Target, an acyl-CoA dehydrogenase from Enterobacterales: MKKLIIVFLLTIGTAVHAGDYKKSNGILSIFPEPDLAKFSINASHGDGYGVCEIEGKAISIGAEKGLRNQWVYNDQSSTCAVVISEQKNGTMKVITDKCENYCGVTAIGSFDGDYRKQ

Starting design, a 92-residue minibinder: DENLDGYETFWIIPVRDSNGKIIYILINILDGKITQYTGTLKKEKSSDDKYKYLFEATDSDGNKYYIHAVSSSKISKVGSITRVFAKIIPKQ

This is the structural model for those sequences.
């Protein structure tokens, strides 16, 4: 039964790193797996008029110096790209490019920023 | 080809366009910014487990480039991601 205990402990370990990360007017939910992370982002500028919303599977690309992890999502039906970078302090930095179709006009740009574990 | 001055890390994703033709999305992440290109493969050469690629590519503003890439991995099927080391040369 050691294998079942190990699997259970690994599941607990991954749940510690998974979950919700927040910034002012934004939530990133992320669930890392060995080769990818499932994610969703809901964000706005806090004015009540529009939101950005996206979900997908971001593929792991390793980590540059100073990072724990980095993932890239590219919407293969469009040119939208999302990069999620896990910093050593546990904060998730999100940058995007050409993701305006996932946003109300007044919310464009609100995906990007630093999201902190809650 | 052997001079790596100006080479940076890119990720290359083969995709199909609306006509079913294979095109390539080339992504560079540098200093917290994403730069994307859409390209077509013009030349592919392999020697000694190294792959060299020449892309003709366009950025989101319509500017055109040659992109010279080298990799230890062959760019494979549609939807896969391949890491390459590439240099961008503006056309004209």
């Amino acid at each position: 039964m050691k294998k079942l205990i190990i699997v259970f402990l690994l599941t607990i370990g991954t749940a510690v790193h998974a979950g919700d990360y927040k910034k002012s007017n934004g939530i990133l939910s992320i669930f890392p797996e060995p080769d990818l992370a499932k994610f969703s982002i809901n964000a706005s500028h806090g004015d009540g008029y529009g939101v950005c919303e996206i979900e997908g599977k971001a593929i792991s690309i390793g980590a540059e110096k100073g990072l724990r992890n980095q993932w890239v999502y590219n919407d293969q039906s469009s040119t939208c790209a999302v990069v999620i970078s896990e910093q050593k302090n546990g904060t998730m930095k999100v940058i995007t490019d050409k993701c305006e179709n996932y946003c109300g006009v007044t919310a464009i740009g609100s995906f990007d920023g630093d999201y902190r574990k809650q | 080809d052997e001079n790596l001055d100006g080479y940076e890390t890119f990720w290359i994703i083969p995709v199909r366009d609306s006509n079913g033709k294979i095109i390539y999305i080339l992504i560079n992440i540098l200093d917290g910014k994403i730069t994307q290109y859409t390209g077509t493969l013009k030349k592919e050469k392999s020697s000694d487990d190294k792959y060299k690629y020449l892309f003709e590519a366009t950025d989101s503003d319509g500017n055109k480039y040659y992109i010279h890439a080298v990799s230890s991995s062959k760019i494979s099927k549609v939807g896969s991601i391949t890491r390459v080391f590439a240099k961008i040369i503006p056309k004209q």

The site lay mostly on the target's β-strands. Target I59, I61, V72, A81, V83 and I95 offered nonpolar surface, interspersed with polar and charged residues such as N74, T79, K93 and D97, while loops contributed E64, Q76 and K98. At the start, binder I34 and Q36 on strand 3 sat against the area around target A81, and binder W11, V15, I29 and I81 added packing from strands 1, 2 and 6. All structures and binding effects described here were computed, and none was measured.

The first variant combined I29V and I34V, and its predicted binding was reduced relative to the start. Binder I29, on strand 2, had rested on target V83, while I34 had nestled among target A81, V83, I95, T96 and D97. Valine is one carbon smaller than isoleucine, so the pair may have left this patch underfilled, although the variant could not be placed reliably on the target.

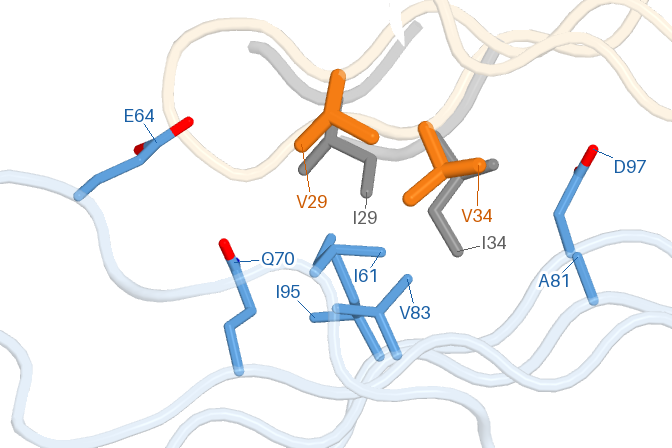
I29V and I34V overlaid on the earlier pose near target A81, V83 and I95, with old side chains in gray, new ones in orange and target residues in blue. Only one of the repeated predictions is pictured each time, with dashes for its possible hydrogen bonds; only those that persist from model to model count as bonds in the text.

K33F with I34L, again made from the start, was inferior by the score. On strand 3, binder K33 had only grazed target I95, whereas its neighbour I34 was well embedded. Leucine has isoleucine's volume but branches farther from the backbone, which might have spoiled the fit. No dependable bound model emerged to show which mutation mattered.

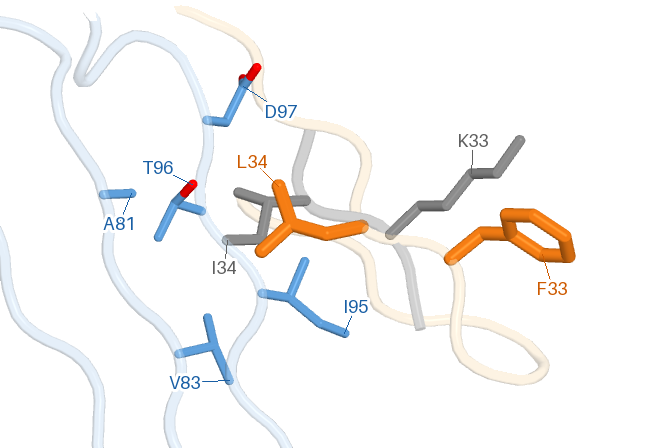
K33F and I34L beside target A81, V83, I95, T96 and D97.

Pairing I13N with Q36N was predicted to diminish binding. Binder I13, on strand 1, had brushed target N74 and Q76. Binder Q36 had done more, hydrogen bonding to target N74, D97 and the backbone of T79 while lying against A81. Asparagine keeps the amide on a shorter stem and may not have reached those partners, but the variant's placement was too uncertain to tell.

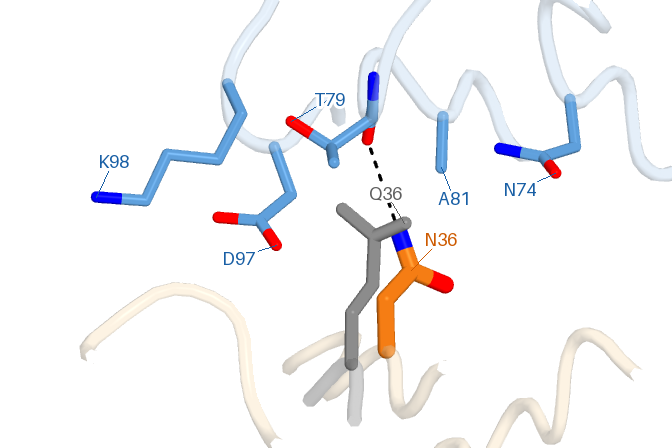
Q36N among target N74, T79, A81 and D97.

With K33I and G79K, predicted binding fell below that of the start. Both binder positions were peripheral, K33 just reaching target I95 and the loop residue G79 just reaching target Q76. Those faint contacts did not explain the result, and no clear pose was obtained. Glycine allows backbone angles that other residues resist, so strain in the loop was one possibility.

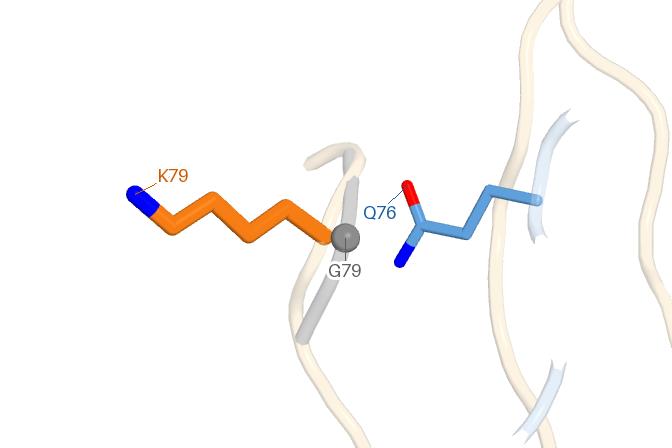
G79K superimposed on the earlier pose, next to target Q76.

The variant carrying V15E and I27Q scored as inferior to the start. Binder V15, on strand 1, had leaned on target Q76, and I27, on strand 2, had lightly touched target V72 and N74. Both replacements were polar and would be costly to shield from water without good partners. That may have been the trouble, though their new contacts could not be established.

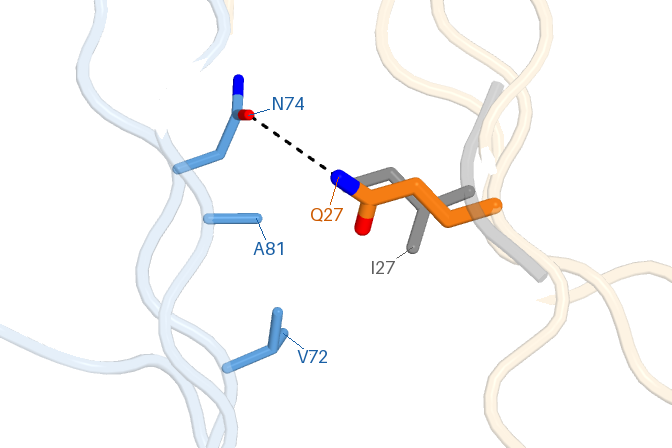
I27Q facing target V72, N74 and A81.

I34S together with Q36V reduced predicted binding. These mutations reversed the chemistry of two adjacent side chains on one face of strand 3. A small hydroxyl replaced the hydrocarbon that had covered target A81, V83 and I95, and a hydrocarbon replaced the amide that had bonded to target N74 and D97. Either loss could plausibly account for the lack of a well-defined complex.

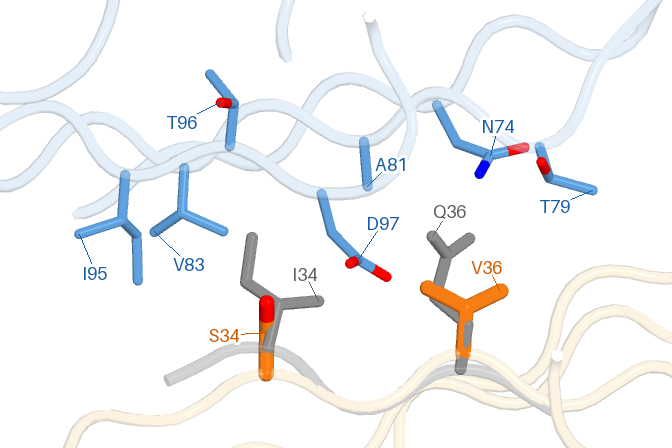
I34S and Q36V on the earlier pose, with target N74, T79, A81, V83, I95 and D97.

Next came W11Y with I34E, which was predicted to diminish binding, so the start remained the running best. Binder W11, on strand 1, had lain against target I61, and tyrosine offered a smaller ring there. Glutamate at binder position 34 would have brought a negative charge onto a largely nonpolar patch beside target D97, itself acidic. This seemed the harsher change, but there was no trustworthy pose to confirm it.

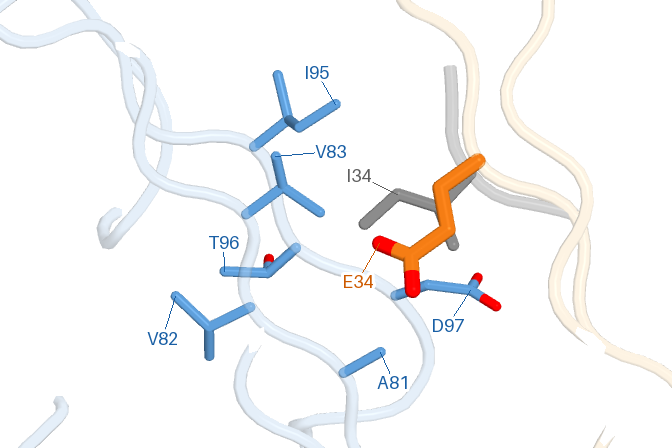
I34E overlaid on the earlier pose, near target A81, V83, I95 and D97.

V15F combined with R83K improved predicted binding, and this variant became the running best. Binder F15 kept the packing on target Q76 that valine had provided. On strand 6, binder R83 had made no lasting contact, whereas K83 formed a salt bridge with target E64. Binder I25 also came to rest on target N74. Since arginine and lysine carry the same charge, the new bridge probably reflected geometry, and the gain could not be assigned to either mutation alone.

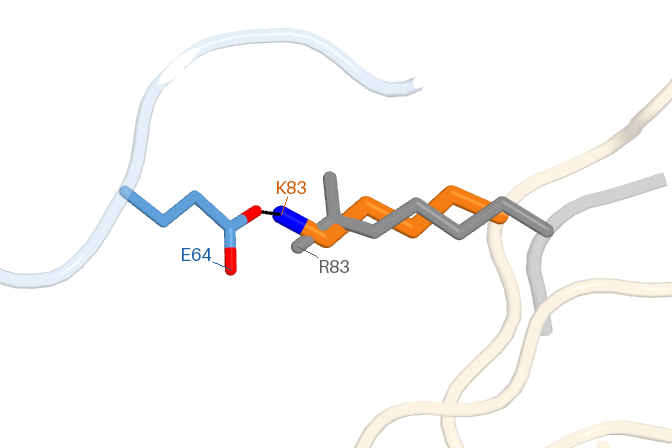
R83K and target E64.

On that background, I81K sharply reduced predicted binding. Binder I81, also on strand 6, had packed against target I59, and with lysine there the binder no longer settled convincingly on the site. Because this was a single mutation, the loss belonged to this position. The likely cause was the exchange of a hydrophobic contact for a charge that target I59 could not compensate.

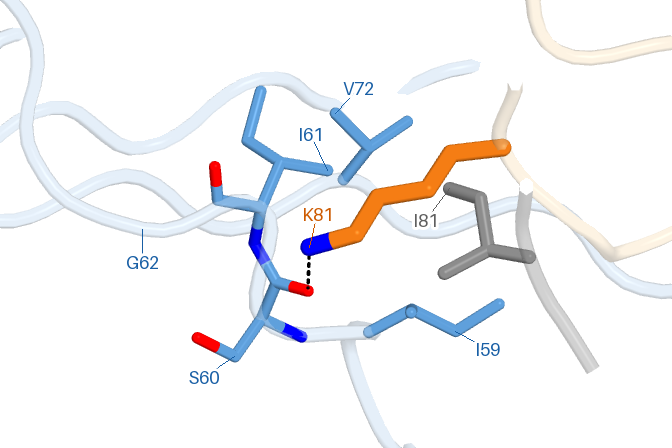
I81K near target I59, S60, I61 and V72.

I29N, also tested alone, was far inferior to the running best by the score. It replaced the binder isoleucine lying on target V83 with an amide of broadly similar size, and the bound arrangement became uncertain. A valine side chain offers an amide no hydrogen bonds, which suggested that this spot needed a nonpolar partner.

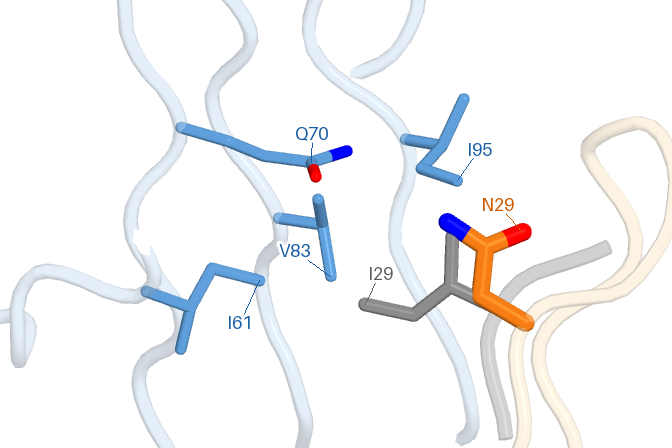
I29N placed on the earlier pose, with target I61, Q70, V83 and I95.

Introducing I27M and S60W into the binder was predicted to diminish binding greatly. M27 packed against target V72, which isoleucine had only skimmed. In a binder loop, W60 lay on target T79 and K98, where serine had scarcely reached K98. The binder as a whole shifted, however, so the new side chains may have made their contacts at the expense of the wider fit. More local packing did not amount to a better interface.

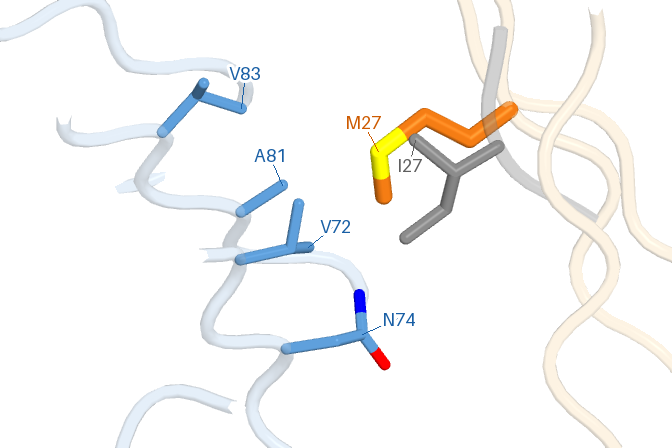
I27M beside target V72, N74, A81 and V83.

I13L with G32D was superior by the score, and both were carried forward alongside V15F and R83K. Binder G32, in the loop before strand 3, had been marginally in touch with target I95, whereas D32 lay against target K93 and formed a salt bridge with it. Binder L13 made glancing contact with target I59 and N74, where isoleucine had made nothing steady, and binder I81 extended its packing to target I61. The charge pair was an attractive explanation, though it was not separated from I13L.

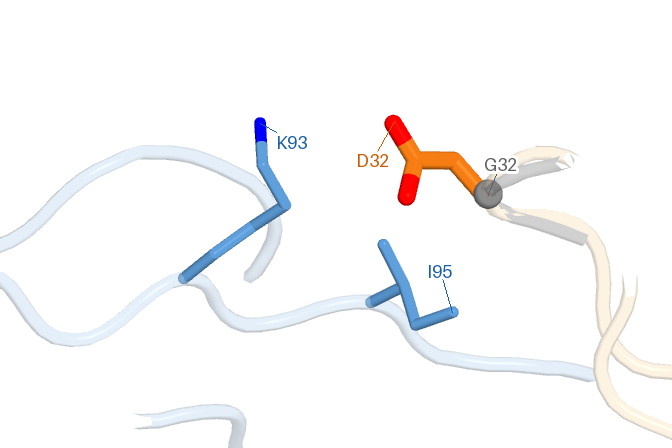
G32D with target K93 and I95.

Predicted binding was greatly reduced by F15L plus I34F. Binder F15 had been packed on target Q76, and leucine removed its ring. At binder position 34, phenylalanine added a rigid ring where isoleucine had fitted among target A81, V83 and I95. Crowding there was plausible, but with two mutations and no reliable pose it remained conjecture.

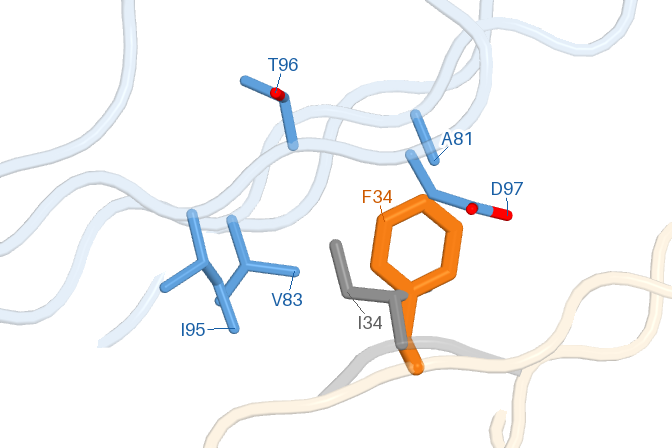
I34F superimposed on the earlier pose, among target A81, V83, I95, T96 and D97.

I34L by itself scored as far inferior to the running best. Leucine still reached target V83, I95, T96 and D97 but lost A81. The effect also spread along the binder, as Q36 lost its own packing on target A81 and D32 lost its salt bridge to target K93. Moving a single methyl branch thus appeared to unseat the neighbouring residues, implying that shape mattered here as well as hydrophobicity.

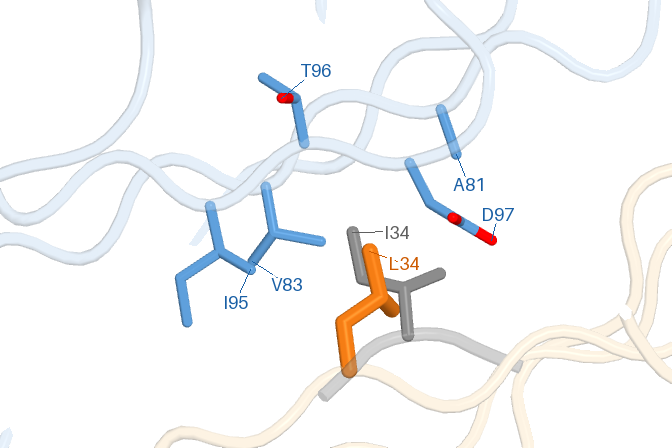
I34L against target A81, V83, I95, T96 and D97.

The single mutation I25R was predicted to boost binding and joined the running best. On strand 2, binder I25 had simply rested on target N74. Arginine kept that packing, extended it to target T79, and hydrogen bonded to target N74 and the backbone of Q76. Binder I27 also settled against target N74. Arginine probably suited this polar region because its long stem could pack while its guanidinium group donated hydrogen bonds that isoleucine could not.

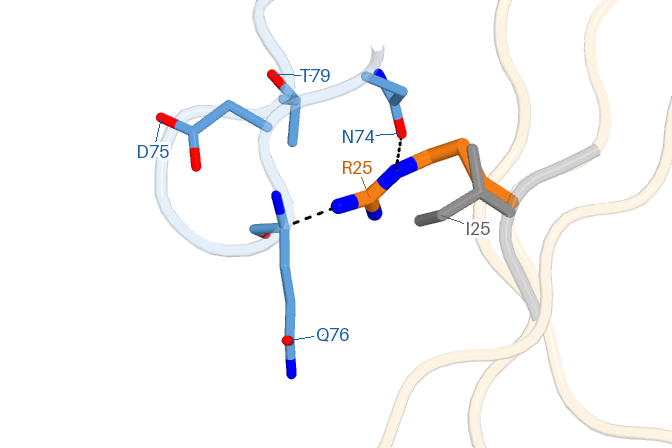
I25R alongside target N74, D75, Q76 and T79.

W11Y with K45E left predicted binding essentially unchanged, and neither was kept. Binder Y11 preserved tryptophan's packing on target I61 and added a hydrogen bond to target E64. Binder position 45, on strand 3, had no persistent target contact as either lysine or glutamate. The new bond may have merely offset the smaller ring, or gained little over bonding to water.

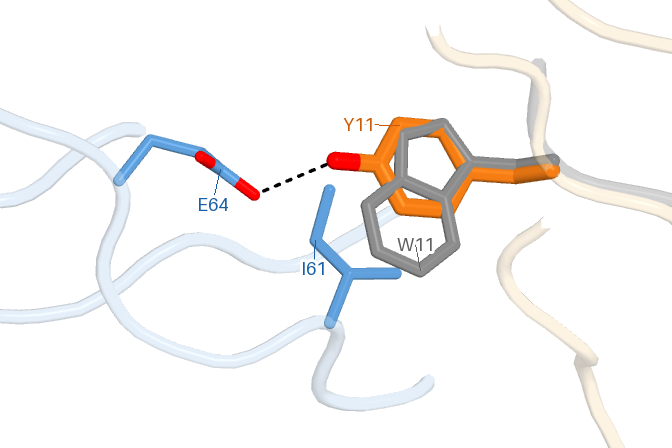
W11Y near target I61 and E64.

Combining I34S and S80F lowered predicted binding by a wide margin. Binder S80 sat in a loop without a steady target partner, so its replacement removed no evident interaction. Serine at binder position 34, by contrast, gave up most of the side chain that had covered target A81, V83 and I95. That was the likelier cause, although the complex was poorly defined and harm from F80 could not be excluded.

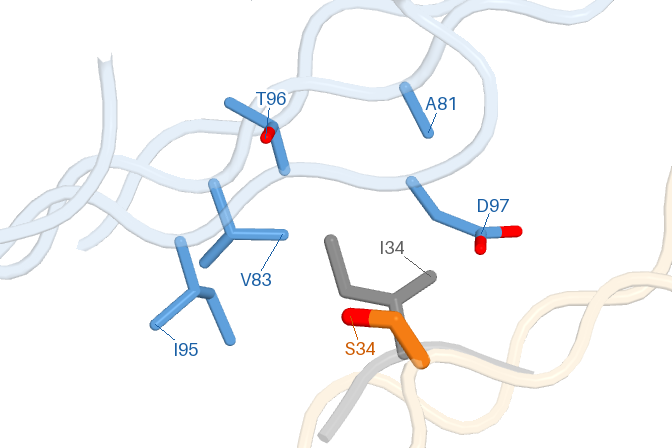
I34S overlaid on the earlier pose, with target A81, V83, I95, T96 and D97.

With W11Y and T40S, the score was about level with that of the running best, which was retained. Binder Y11 again lay on target I61 and hydrogen bonded to target E64, while binder position 40, on strand 3, made no steady contact before or after. Together with the K45E pairing, this suggested that either aromatic ring could serve at position 11.

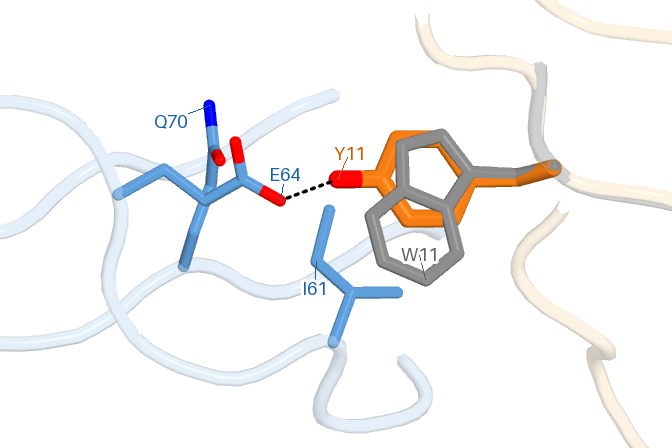
W11Y with target I61, E64 and Q70.

The best design overall carried I13L, V15F, I25R, G32D and R83K. It was far superior to the start by the score, and its interface was predicted with confidence.

Its sequence was: DENLDGYETFWILPFRDSNGKIIYRLINILDDKITQYTGTLKKEKSSDDKYKYLFEATDSDGNKYYIHAVSSSKISKVGSITKVFAKIIPKQ

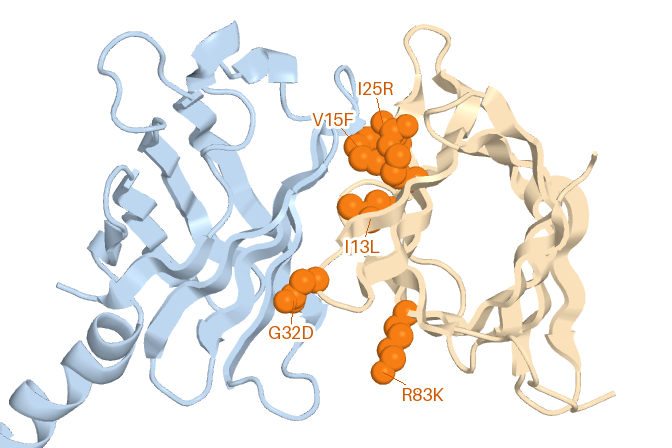
The whole final complex, with the target in pale blue, the binder in pale orange and the side chains that differ from the start as orange spheres.

Taken together, the predictions favored a binder with closely fitted isoleucines on the target's nonpolar surface: I34 among target A81, V83 and I95, I29 on target V83, and I81 on target I59 and I61. Single mutations showed each of these positions to be sensitive. Over the polar region, they favored long hydrogen-bonding side chains, with binder R25 reaching target N74 and the Q76 backbone, and binder Q36 reaching target N74, D97 and the T79 backbone. Binder F15 and I27 packed around target N74, and the backbone of binder R16 bonded to target Q76. The best design also kept an aromatic residue at binder position 11 over target I61 and matched charges through binder D32 with target K93 and binder K83 with target E64, although only R25 had its benefit shown in isolation.

The predictions argued against polar or charged replacements for the three key isoleucines, and against reshaping binder I34, even to leucine. On weaker evidence from paired mutations, they also disfavored shortening or removing the amide side chain of binder Q36, and adding bulk that shifted the binder on the site.